The binder covers a largely nonpolar patch on a DUF1508 domain-containing protein from Actinomadura, formed by one face of a helix and the strands and loops beside it. Structures and effects on binding throughout come from prediction and are presumably fair estimates, but none has been measured.

Target sequence: MRFQRYRTSDGQISWRFLTANHRLVALSPQGFPDEEHAAAAIRVVQLNAASASMDFSSDRGGMWTWAMRLEQVVVAISAHPYGRRREADSAAGRFRLQAAEARLDPWVAGRGEQRPRRRPVVLDC

Starting binder, a 78-residue minibinder: QQESEFLSLPAFKEIIKASEAFIYLLTQQVENELKRSGGKDDEKKRKRYKKKLKRPQKKHKKYIKAYKKLQKKLKKQQ

At the outset, the binder's first helix makes most of the contact, through A21, F22, Y24, L25, L26, Q28 and Q29, and its second helix adds K52. Each design is built on and compared with the template, the best design up to that point.

## Design 1: position 33

Mutating E to K at position 33 of the binder is predicted to be neutral. Neither side chain keeps a lasting contact with the target, which probably explains why reversing the charge matters so little. The starting binder remains the template.

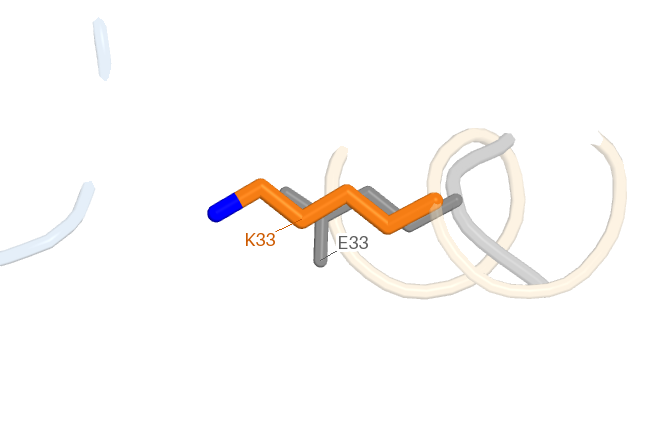
E to K at position 33, with the old side chain in gray and the new in orange; target residues, blue in these close-ups, are too distant to appear. These views use one predicted model apiece and draw its polar contacts as dashes; a bond that most other predictions lack is treated as absent in the text.

## Design 2: position 25

With L to R at position 25, the modelled interaction gets weaker. The leucine lies against target P29, Q30, F32, V73 and V75, whereas the arginine variant cannot be placed reliably. Burying a charge among these mostly nonpolar residues is likely to be costly. The mutation is dropped.

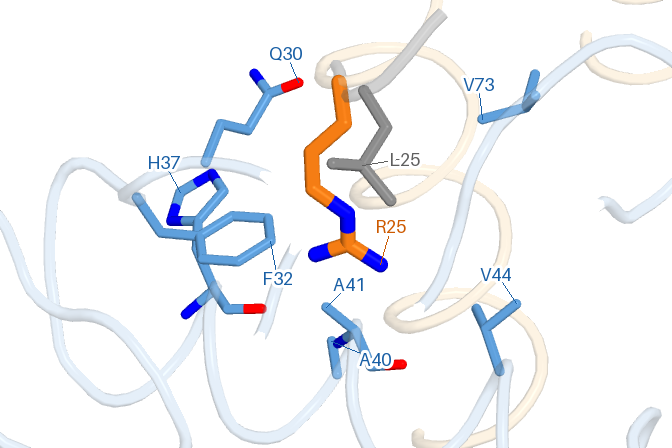
L to R at position 25, overlaid on the earlier pose, near target F32, A41, V44 and V73.

## Design 3: positions 29 and 52

Q to L at position 29 and K to D at position 52 are together predicted to be deleterious. In the template, binder Q29 hydrogen-bonds to the backbone of target V74, and binder K52 rests against target Q72. Leucine cannot make that bond, and aspartate is shorter than lysine and opposite in charge. The variant's pose is uncertain and either mutation could be responsible, so neither is kept.

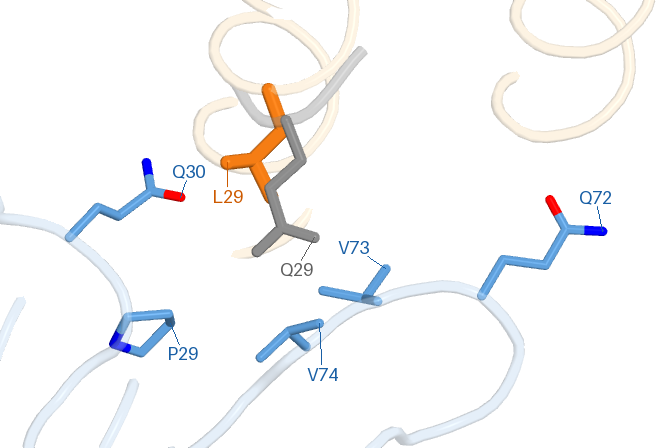
Q to L at position 29, overlaid on the earlier pose, near target Q30, Q72, V73 and V74.

## Design 4: position 25

L to M at position 25 makes the modelled interaction much stronger. Like leucine, methionine touches target Q30, F32 and V75, but it exchanges P29 and V73 for A41 and V44 on the target helix. Binder Q28 also loses its contact with target Q30. The unbranched, flexible side chain seems to reach across the hollow between helix and strand while keeping it nonpolar. This design becomes the template.

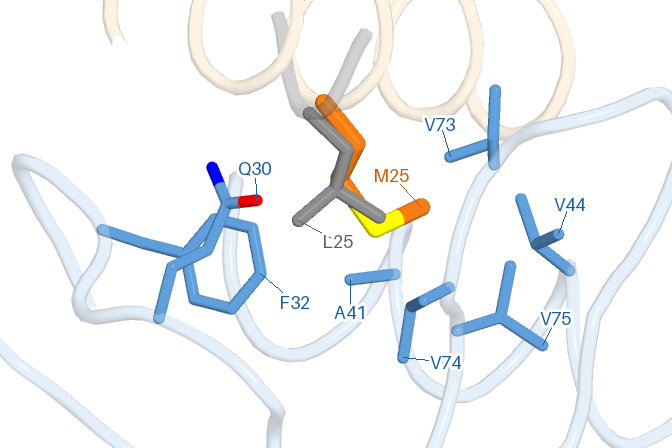
L to M at position 25, among target Q30, F32, A41, V44 and V75.

## Design 5: position 33

On the template carrying M25, E to K at position 33 leaves the modelled interaction essentially unchanged. Once again, neither residue engages the target consistently, and the glutamate stays.

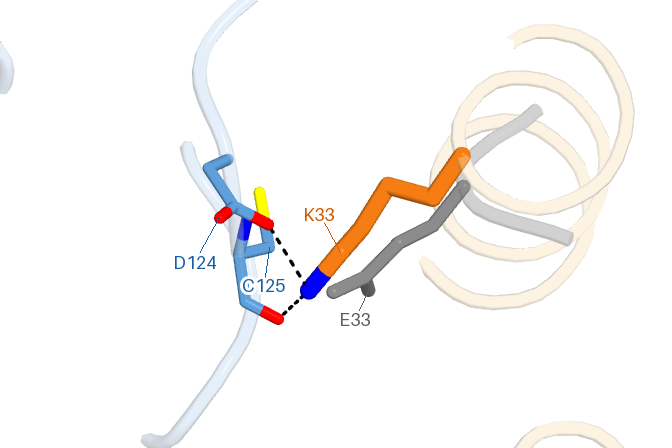
E to K at position 33, with target D124 and C125.

## Design 6: position 21

The predicted effect of A to V at position 21 is neutral. Valine keeps alanine's contacts with target A40 and A41 and adds F32 and H37. However, binder M25 loses A41 and V44 while gaining target P29, and binder F22 loses V44. The extra bulk appears to redistribute the packing without improving it, and the template keeps alanine.

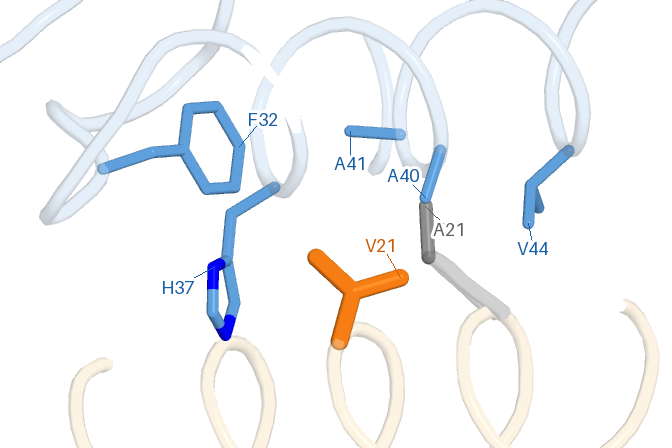
A to V at position 21, beside target F32, H37, A40 and A41.

## Design 7: positions 17 and 24

Combining K to D at position 17 with Y to Q at position 24 is predicted to be strongly deleterious. Residue 17 only grazes target A40 in either form. The ring of Y24 lies against target F32 and P33, whereas glutamine merely brushes target Q30 and H37. Binder Q28 regains its contact with target Q30. Lost aromatic packing is the likelier cause, although the charge reversal at 17 may contribute. Both mutations are discarded.

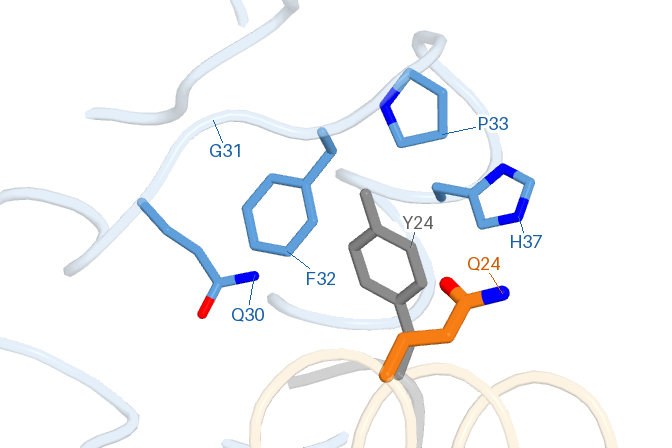
Y to Q at position 24, near target Q30, F32, P33 and H37.

## Design 8: position 22

For F to L at position 22, the modelled interaction stays about the same. Leucine retains target V44, L70 and V73 but not E71. Elsewhere, binder Q29 picks up target V121 and L123 and binder Y49 picks up L123, while binder A21 loses target A41 and binder M25 loses V44. A large aliphatic side chain apparently serves here about as well as a ring. The template is unchanged.

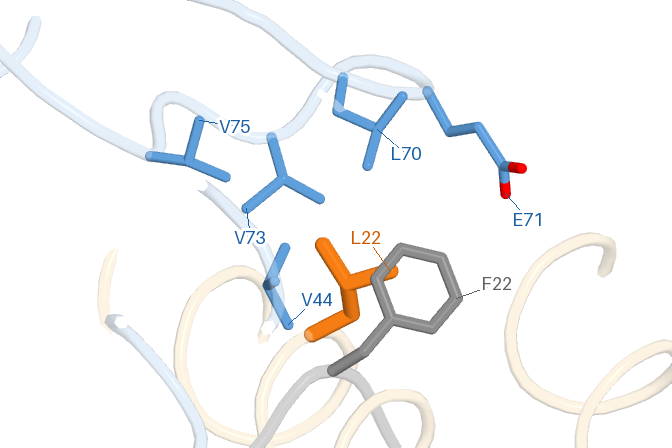
L in place of F at position 22, with target V44, L70, E71 and V73.

## Design 9: positions 29 and 59

The modelled interaction gets much weaker with Q to R at position 29 plus K to E at position 59. In the template, binder Q29 hydrogen-bonds to target Q30 and the V74 backbone, and binder K59 forms a salt bridge with target E71. Arginine may be too long for the glutamine's site, and glutamate could repel E71. No dependable pose emerges and the effects cannot be separated. Neither mutation is carried forward.

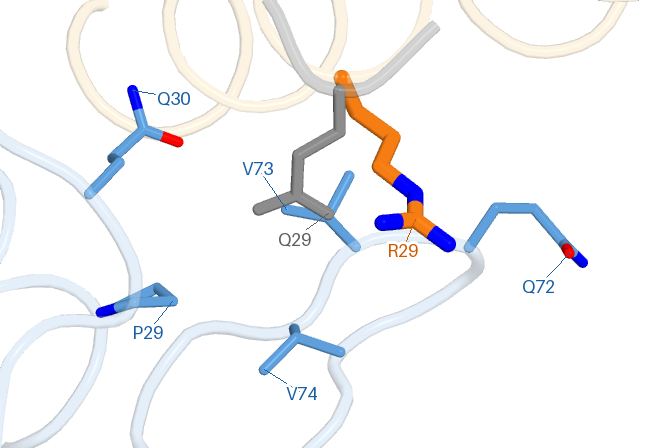
Q to R at position 29, near target Q30, Q72, V73 and V74.

## Design 10: position 29

By itself, Q to V at position 29 is predicted to be highly deleterious. Valine cannot form the glutamine's hydrogen bonds to target Q30 and the V74 backbone, and it holds no persistent contact of its own. Binder A21 also loses target A41, and a new salt bridge from binder R55 to target E71 does not compensate. This suggests that the amide is an anchor, which would also fit the paired mutations at this position. Q29 stays.

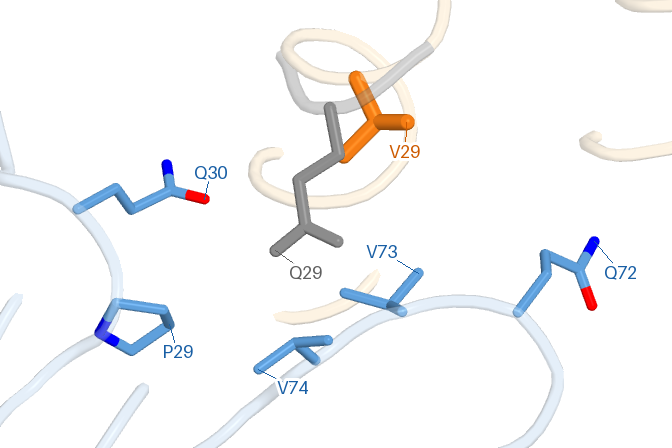
Q to V at position 29, with target Q30, V73 and V74.

## Design 11: position 15

I to T at position 15 makes no appreciable difference to the modelled interaction. Neither residue stays in contact with the target, so the added polarity presumably costs little. Binder Q29 gains a contact with target V121, but the template stands.

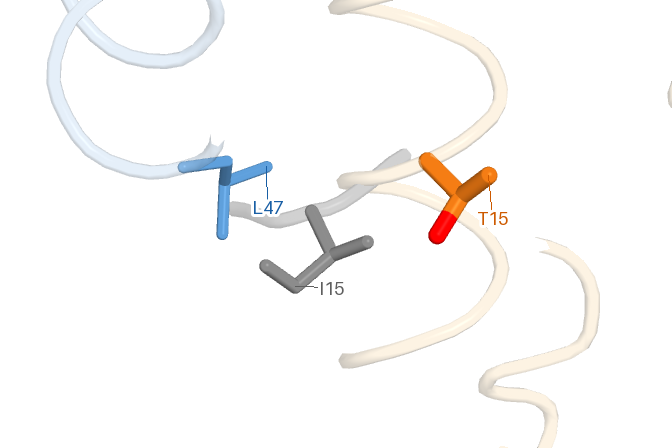
I to T at position 15, with target L47.

## Design 12: position 21

A to R at position 21 greatly weakens the modelled interaction. Alanine sits close against target A40 and A41, and the arginine variant has no trustworthy placement. A gap that accommodates valine probably cannot take such a long, charged side chain. Alanine is retained.

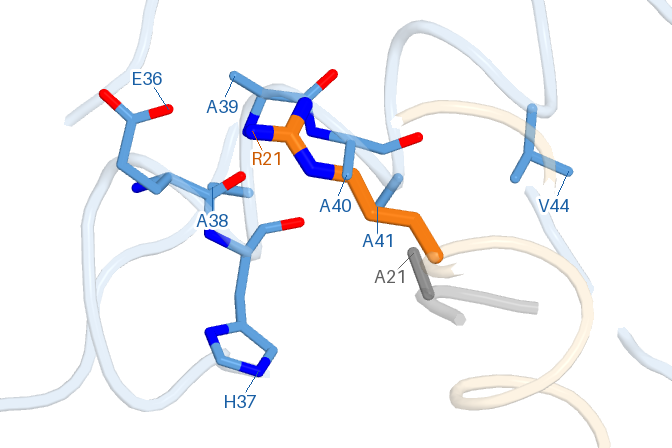
A to R at position 21, overlaid on the earlier pose, by target H37, A40, A41 and V44.

## Design 13: position 2

Q to M at position 2 is expected to be neutral for binding. The residue lies in a loop at the binder's N terminus and makes no regular contact with the target in either form. The mutation is not adopted.

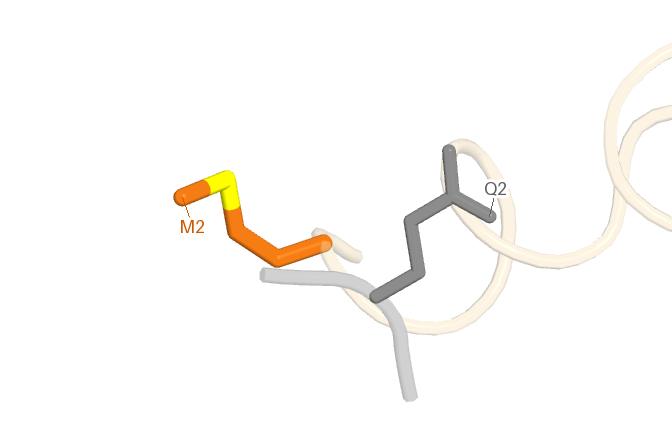
Q to M at position 2, with the old binder overlaid on the new pose and no target residue close enough to show.

## Design 14: positions 22 and 52

F to Y at position 22, together with K to L at position 52, is predicted to be beneficial. Tyrosine keeps target L70 and V73, gives up V44 and E71, and adds a hydrogen bond to the L70 backbone. Leucine touches target Q72, as lysine did. Binder Q29 gains target V121 and L123, and binder V30 also reaches L123. The new hydrogen bond is a plausible source of the gain, but neither mutation is tested alone. Both enter the template.

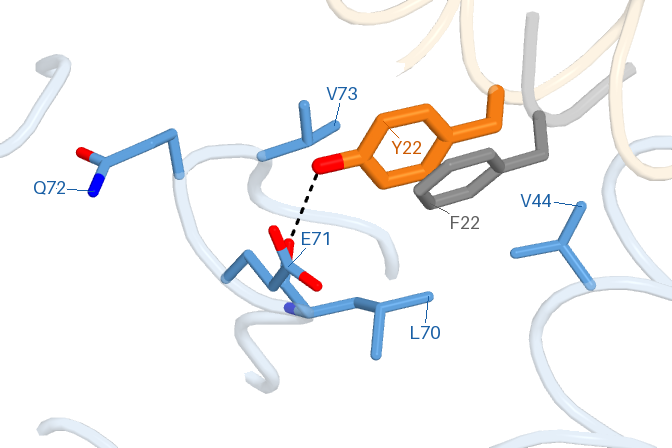
F to Y at position 22, among target V44, L70, E71 and V73.

## Design 15: position 18

With A to V at position 18, the modelled interaction gets stronger. Alanine only skims target A40, V44 and L47, while valine settles against V44 and L47. Its additional methyl groups likely fill spare room over this nonpolar stretch of the target helix. V18 joins the template.

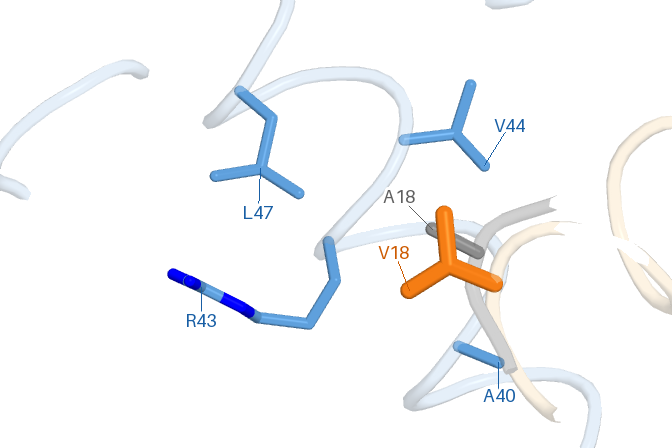
A to V at position 18, facing target A40, R43, V44 and L47.

## Design 16: position 2

Repeating Q to M at position 2 on the updated template is predicted to be neutral. The position still has no stable contact with the target, and glutamine is kept.

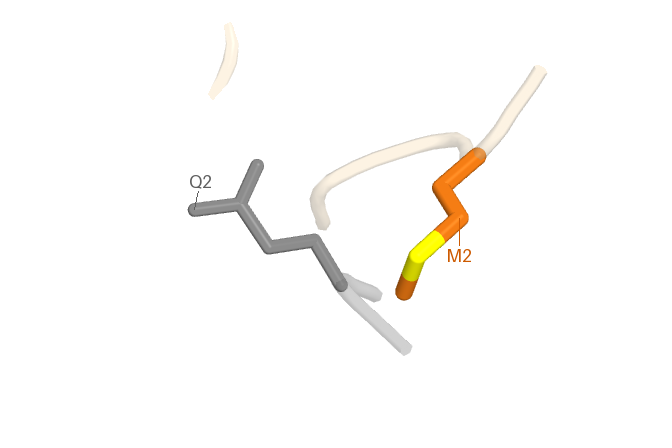
Q to M at position 2, with the old binder superimposed on the new pose and no target residue nearby.

## The resulting binder

The best design overall is design 15, which carries A to V at position 18, F to Y at position 22, L to M at position 25 and K to L at position 52. Its interface is modelled with confidence, and its predicted interaction is much stronger than that of the starting binder.

Final sequence: QQESEFLSLPAFKEIIKVSEAYIYMLTQQVENELKRSGGKDDEKKRKRYKKLLKRPQKKHKKYIKAYKKLQKKLKKQQ

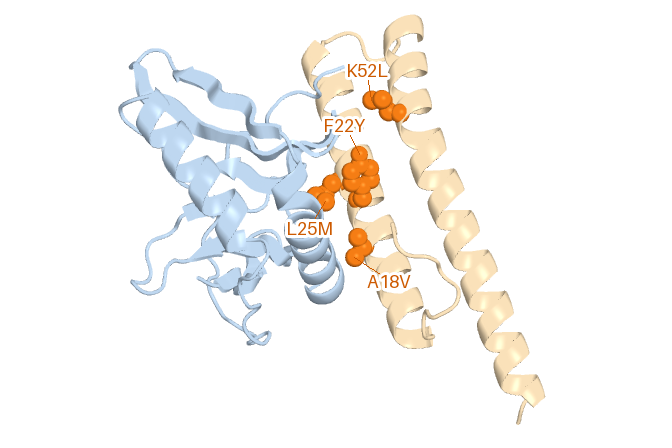
The whole final complex, with the target in pale blue, the binder in pale orange and the side chains that differ from the start as orange spheres.

## What the target wants

The predictions favor a nonpolar face on the binder's first helix, with each side chain sized to its site. Position 25 does best with methionine, reaching target F32, A41, V44 and V75. Position 18 prefers valine to alanine against target V44 and L47, while position 21 suits a small residue over target A40 and A41. Position 22 accepts a large hydrophobic side chain by target L70 and V73. Tyrosine there adds a backbone hydrogen bond, though its predicted benefit is seen only alongside binder L52. An aromatic ring at position 24, against target F32 and P33, also appears worth keeping.

The clearest polar preference is glutamine at position 29, hydrogen-bonded to target Q30 and the V74 backbone. Around the rim of the final model, binder E14 pairs with target R43, binder E20 hydrogen-bonds to target H37, and binder Y49 lies against target L123 and C125, though none of these is tested by mutation.

The predictions argue against arginine at positions 21 and 25 and against replacing binder Q29. The mutations tried at positions 2, 15 and 33 offer no predicted gain.